Researcher: How can a nanobody grip a surface where nonpolar side chains and exposed backbone lie among charged loop residues? The target is a DUF4178 domain-containing protein from Caulobacteraceae.

Target sequence: MSLLFKQLNDGWNADPNAPGEQVSLIDGNLILSFRLNWQAYDAQRRERGRLLFPGVRRFRLGPENDHAWFDGNGRYSGVAPHWGEFYEISGEVEANLPTDGWVVVGEGGQDGRHFLFFLRDTTFECFADDWSFERDRG

Starting nanobody: EVQLVESGGGLVQPGGSLRLSCAASDYTVSDYQHGWYRQAPGKGREFVAAILHQNITVYADSVKGRFTISRDNSKNTVYLQMNSLRAEDTAVYYCAAMDGGGDGKTYWGQGTQVTVSS

Structure prediction before any mutation:
């Protein structure tokens, strides 16, 4: 089975230098909040966006950063199409996942859809039922 | 082997505070990510808070702003400061050590009872 990366962010992205990522849980929905890239996309300065992941089983905010990725030593370096994008991953198996960094919040481990967001100094990853994006007004 | 012992639970009135401790042995707390989970009668175990390797903290929405997870490496102990307690916070609270050994295992304490009642 081939490993596939489907880019999900269209018309938006996190600030590439200072995303200010924050994670919270609300009734089984994982929320990843970050500052939007206002220079390259239609966003206001300091505007934040959030990704919502209903039915999350587990998430990871790992230490994989852009420097290691571009050096060829980062997670999915040479495999994922671009750093800094938000993907759904298909075809990954448990044995190839990192063994460290996971926070378990539900049952089912690798069940569900597999999402990954390359940020600046970290890489967010989770298994959940779905995803959505919304902007914080203000 | 990783061992965790919770303490600090008890009976408290609504609006009160408690500080839970999770004393770690046979490992260094800075090598692990830690979490607090709770289980109320008749419910499944639910996530409360975590502290990650990057010192990023994550909270369930129901406790955000009221609870604070922290760790003290000099005492090899993880804490959960619980303020503005409510009746729905009543549960057995479990400390967890996650992913520090490279084996993917979560290690659990025995739990400490927190009861919020007038």
């Amino acid at each position: 089975m081939s490993l596939l990366f489907k880019q999900l962010n269209d018309g938006w992205n996190a600030d590439p230098n200072a995303p200010g990522e924050q994670v919270s849980l609300i009734d089984g929905n994982l929320i990843l909040s970050f500052r939007l890239n206002w220079q390259a996309y239609d966003a206001q300065r300091r505007e934040r966006g959030r990704l919502l992941f209903p039915g999350v089983r587990r998430f990871r905010l790992g230490p994989e950063n852009d420097h290691a990725w571009f050096d060829g030593n980062g997670r999915y370096s040479g495999v994922a199409p671009h750093w800094g994008e938000f993907y759904e991953i298909s075809g990954e198996v448990e044995a190839n996942l990192p063994t460290d960094g996971w926070v378990v919040v539900g049952e089912g481990g690798q069940d569900g859809r597999h999402f990954l967001f390359f940020l600046r100094d970290t890489t967010f990853e989770c298994f959940a039922d779905d995803w959505s994006f919304e902007r914080d007004r203000g | 082997e990783v061992q965790l012992v919770e303490s600090g639970g008890g009976l408290v009135q609504p609006g009160g505070s408690l500080r839970l401790s999770c004393a770690a042995s046979d490992y260094t707390v800075s090598d692990y990510q830690h979490g607090w989970y709770r289980q109320a009668p008749g419910k499944g175990r639910e996530f409360v808070a975590a502290i990650l390797h990057q010192n990023i903290t994550v909270y369930a929405d129901s406790v955000k702003g009221r609870f604070t997870i922290s760790r003290d490496n000099s005492k090899n102990t993880v804490y959960l400061q619980m303020n503005s307690l409510r009746a729905e916070d009543t549960a057995v609270y479990y400390c967890a050590a996650m992913d520090g050994g490279g084996d993917g295992k979560t290690y659990w304490g025995q739990g400490t009872q927190v009861t919020v009642s007038s």

Modeller: It has to cover nonpolar surface without leaving polar groups buried and unpaired. All structures and binding effects here are computed, not measured. I label target residues as such; the others are the nanobody's.

Researcher: What do M98F, G100Y and G102P do in CDR3?

Modeller: Predicted affinity rises sharply, making this mutant the incumbent, the design to build on. M98 meets only target V103, whereas F98 also covers target G101 and W102. Where glycine has no lasting contact, Y100 lies against target R60, G62, P63 and G101 and hydrogen-bonds to the backbone of target L61. P102 has no stable partner. The pose shifts, adding CDR2 contacts but losing backbone bonds to target L25. The rings probably fill empty space, though the substitutions share the credit.

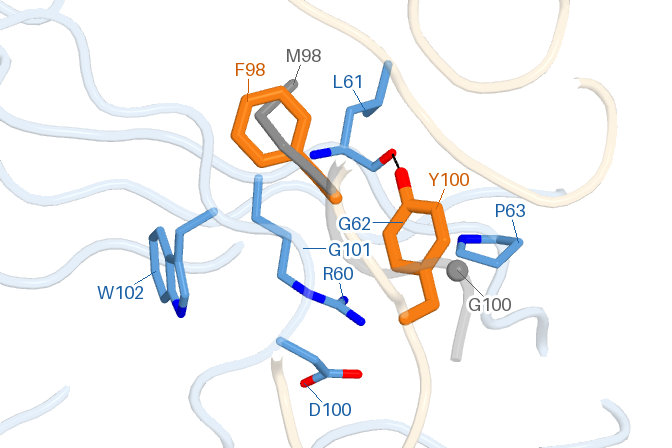
G100Y and M98F near target R60 to P63 and D100 to W102, with the old binder overlaid on the new pose, old side chains gray, new ones orange and target residues blue. Throughout, dashed lines are the polar contacts of just the one model drawn; some don't hold up in repeat predictions, and the text doesn't count them.

Researcher: What about F98L with Y100N?

Modeller: This mutant is far inferior by the score. L98 keeps only target V103, and N100 gives up the tyrosine's contacts, merely grazing target D100. Some CDR2 contacts go too. The smaller side chains seem unable to span this surface.

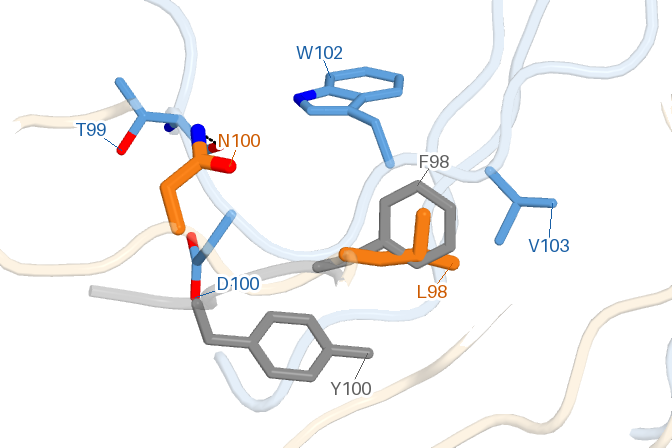
Y100N and F98L near target T99, D100, W102 and V103, with the old binder overlaid on the new pose.

Researcher: And Y100S alone?

Modeller: It underperforms badly in silico. Serine just brushes target R60, losing the ring's packing and the bond to target L61. This isolates Y100 as important: a hydroxyl apparently achieves little without the ring's bulk and reach.

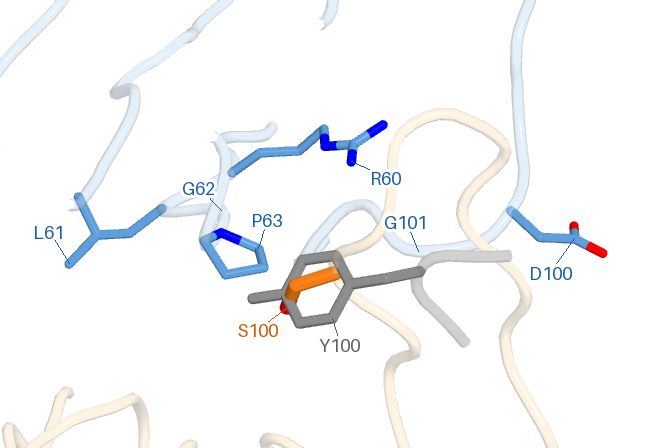
Y100S beside target R60 to P63, D100 and G101.

Researcher: How do G101S and T106D fare in CDR3?

Modeller: Predicted affinity falls steeply. Position 101 skims target D100 either way. Unlike the unengaged threonine, D106 comes to the edge of target T99 to W102. Repulsion from target D100 is plausible, as is a cost for losing glycine's flexibility, but these faint contacts settle neither.

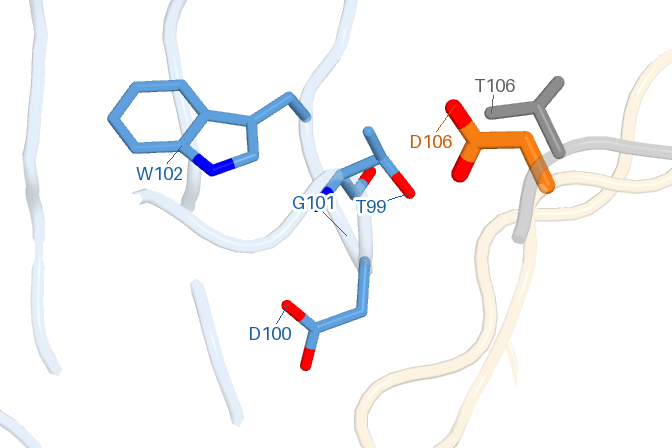
T106D beside target T99 to W102.

Researcher: What does Q54L do in CDR2?

Modeller: It is predicted to be helpful and joins the incumbent. Glutamine hovers near target E21, D121 and T122, while leucine settles against target T122, perhaps favoring its methyl group. Q33 gains contact with target R60 and H53 with target G62, although Y100 loses target R60 and its bond to target L61.

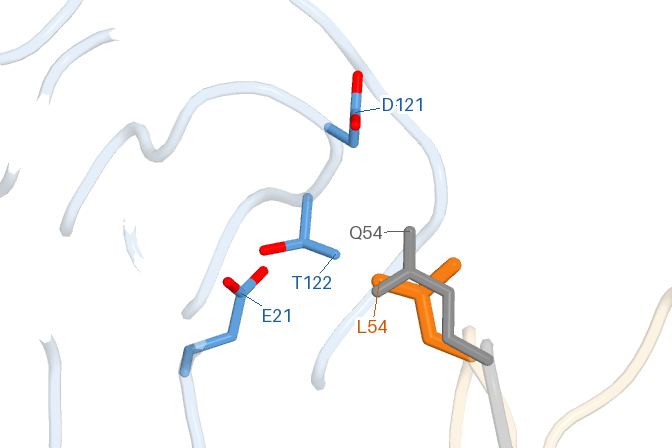
Q54L beside target E21, D121 and T122.

Researcher: And D99E with G104P in CDR3?

Modeller: The mutant is superior by the score and becomes the incumbent. Position 99 only grazes target G101, before and after. P104 turns glycine's glancing approach into packing against target P98, D100 and G101, and T106 now rests on target D100. Proline may both add surface and stiffen the loop, but its effect is not separated from that of E99.

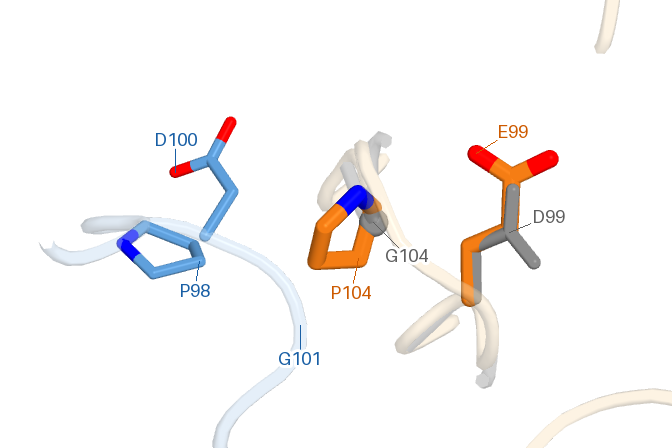
G104P and D99E beside target P98, D100 and G101.

Researcher: What follows from F98G, E99D and P102G?

Modeller: A large fall in predicted affinity. G98 abandons target G101 to V103, D99 sits near the like charge of target D100, and G102 scarcely reaches that residue. Q33 also loses its bond to target L61. A cavity, repulsion and a looser loop could each contribute.

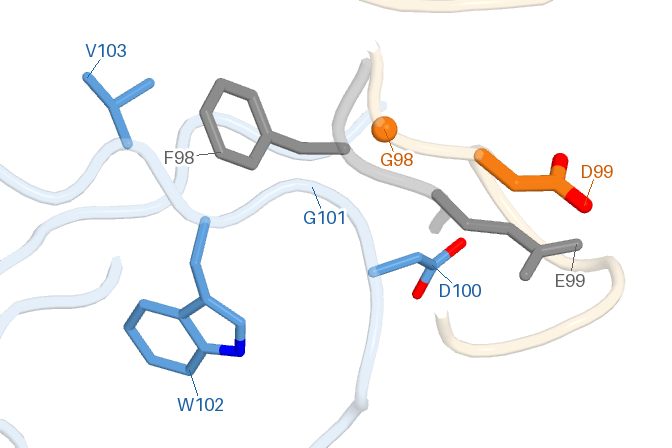
F98G and E99D beside target D100 to V103.

Researcher: Suppose I56E and V58T in CDR2 accompany G101S?

Modeller: They are predicted to be very harmful. In the incumbent, I56 contacts target E21, V23 and L61, V58 contacts target V23, S24 and F59, and G101 is peripheral. The mutant cannot be placed reliably, so its contacts are unknown. Polar groups probably suit this largely nonpolar patch poorly, especially an acid near target E21.

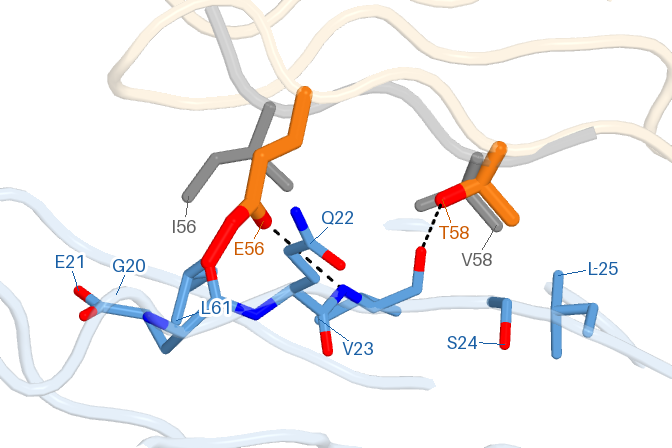
I56E and V58T with target G20 to L25 and L61.

Researcher: What about P102I and P104V?

Modeller: The pair underperforms heavily in silico. Position 102 stays unengaged, and V104 meets target P98, D100 and G101 just as proline does. The contacts do not explain the loss; the prolines may help shape CDR3 by restricting its backbone.

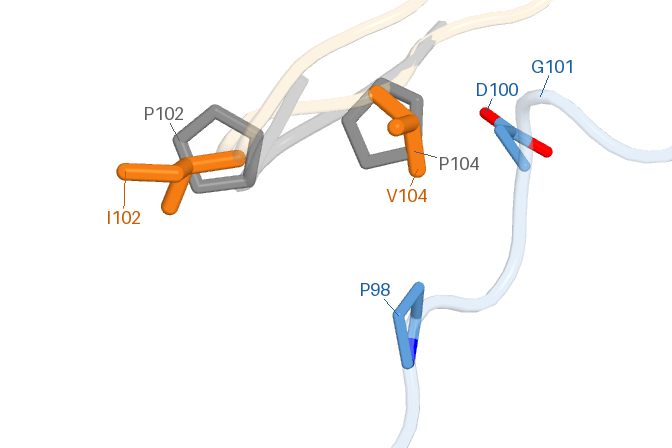
P104V and P102I with target P98, D100 and G101.

Researcher: How does a mutant with T57I, Y59I and F98V compare?

Modeller: By the score, it is much inferior. CDR2 positions 57 and 59 stay at the fringe of target V23 and L25, respectively. V98 loses the ring's hold on target G101 to V103, only skimming target D100 and G101, and framework Y37 lets go of target V104. Valine may be too short, though it is not tested alone.

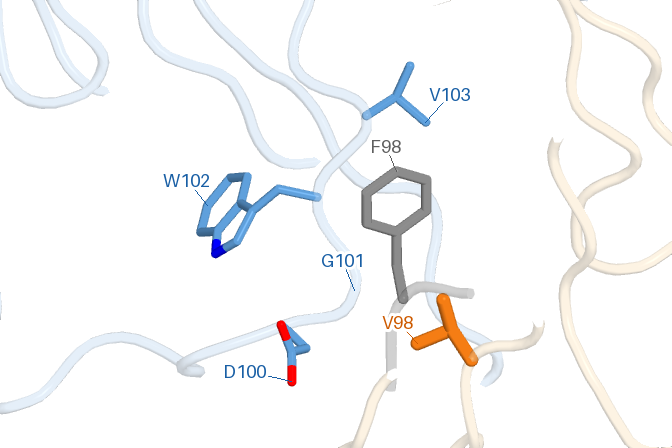
F98V beside target D100 to V103.

Researcher: And restoring starting residues with F98M and P104G?

Modeller: Predicted affinity drops a long way. M98 retains target G101 and V103 but misses target W102. G104 loses proline's packing, and T106 loses its hold on target D100 and G101. A new backbone bond between E99 and target G101 apparently cannot compensate.

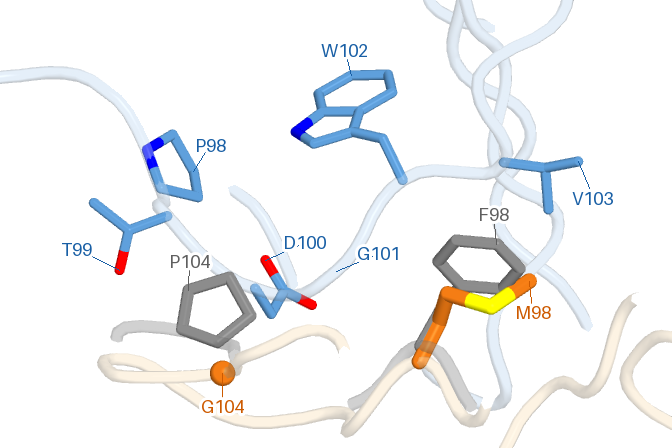
F98M and P104G beside target P98 to V103.

Researcher: What does L52T do by itself in CDR2?

Modeller: It is predicted to be strongly harmful. L52 nestles among target V23, F59 and L61, whereas the mutant has no dependable binding geometry. Shorter and more polar, threonine probably covers this hydrophobic cluster poorly.

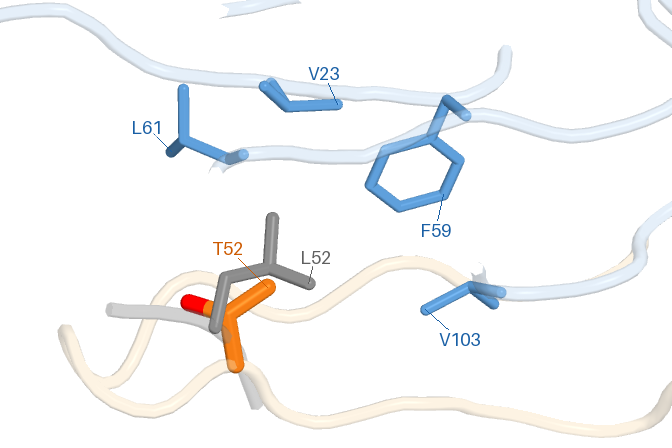
L52T with target V23, F59, L61 and V103.

Researcher: And L52Y with F98L and Y100G?

Modeller: This mutant greatly underperforms the incumbent in silico, and its placement is uncertain. It removes the rings that cover target G101 to V103, G62 and P63. Tyrosine might also crowd the site of L52, but the accompanying substitutions prevent a verdict on it.

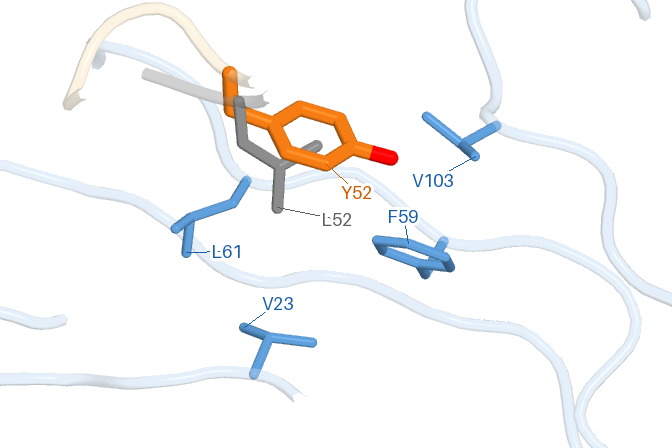
L52Y with target V23, F59, L61 and V103, the mutant overlaid on the incumbent's pose.

Researcher: What happens with H53F and E99L?

Modeller: Predicted affinity falls markedly. In the incumbent, H53 of CDR2 lies against target G62 and P63, while E99 hardly reaches target G101. Histidine's size or either residue's polarity may matter, but without a trustworthy model of the mutant complex the cause stays open.

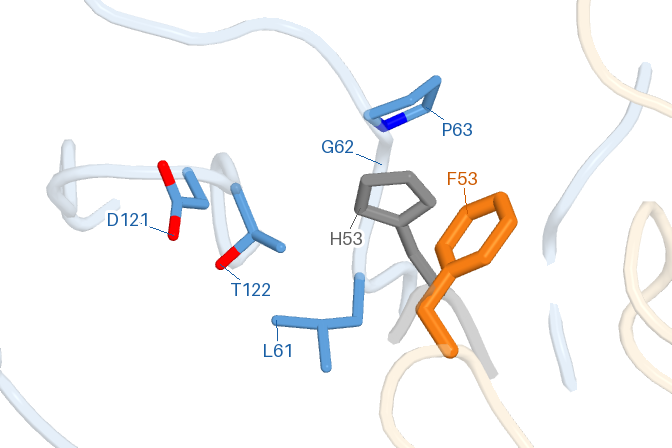
H53F with target L61 to P63, D121 and T122.

Researcher: What about V58T, Y59K and E99V?

Modeller: The combination is far inferior by the score, and no reliable arrangement emerges. V58T swaps a methyl for a hydroxyl where valine meets target V23, S24 and F59. Y59 and E99 have only marginal contacts to lose, with target L25 and G101. Both mutants carrying V58T fare poorly, suggesting a nonpolar preference, but neither isolates it.

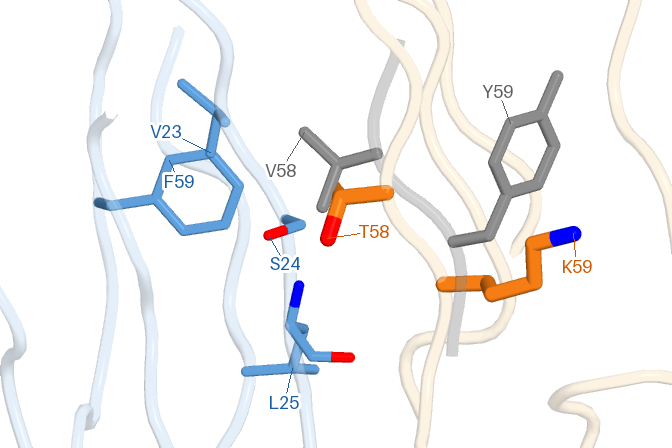
V58T and Y59K with target V23 to L25 and F59.

Researcher: Which design is best overall?

Modeller: The incumbent carrying Q54L, M98F, D99E, G100Y, G102P and G104P. It far outperforms the start in silico, with a confidently predicted interface.

Its sequence: EVQLVESGGGLVQPGGSLRLSCAASDYTVSDYQHGWYRQAPGKGREFVAAILHLNITVYADSVKGRFTISRDNSKNTVYLQMNSLRAEDTAVYYCAAFEYGPDPKTYWGQGTQVTVSS

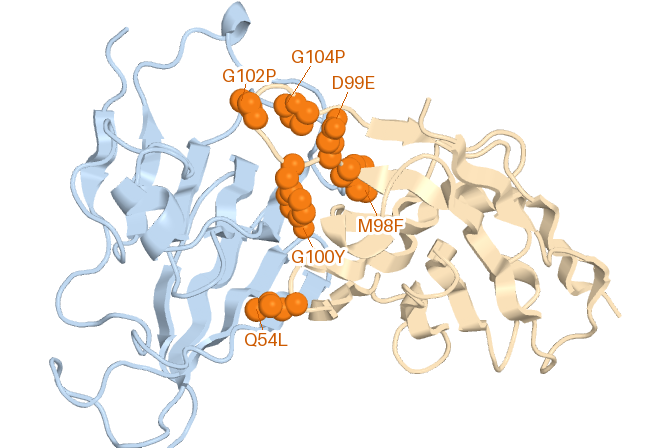
The whole final complex, with the target pale blue, the binder pale orange and side chains that differ from the start as orange spheres.

Researcher: What does this target want from a binder?

Modeller: The predictions favor aromatic rings in CDR3: F98 across target G101 to V103, and Y100 against target G62 and P63, bonding to the backbone of target L61. In CDR2 they favor aliphatic L52, I56 and V58 over target V23, F59 and L61, with H53 beside target P63 and L54 on target T122. P104 and T106 hold the loop around target D100. Q33 and Y37 bond to target backbone, and framework F47 covers target L25, V103 and V105.

Single substitutions support L52, L54 and Y100; the rest is inferred from combinations or contacts. The predictions argue against shrinking the rings, putting polar groups on the hydrophobic cluster, replacing the CDR3 prolines, or bringing acids close to target E21 and D100.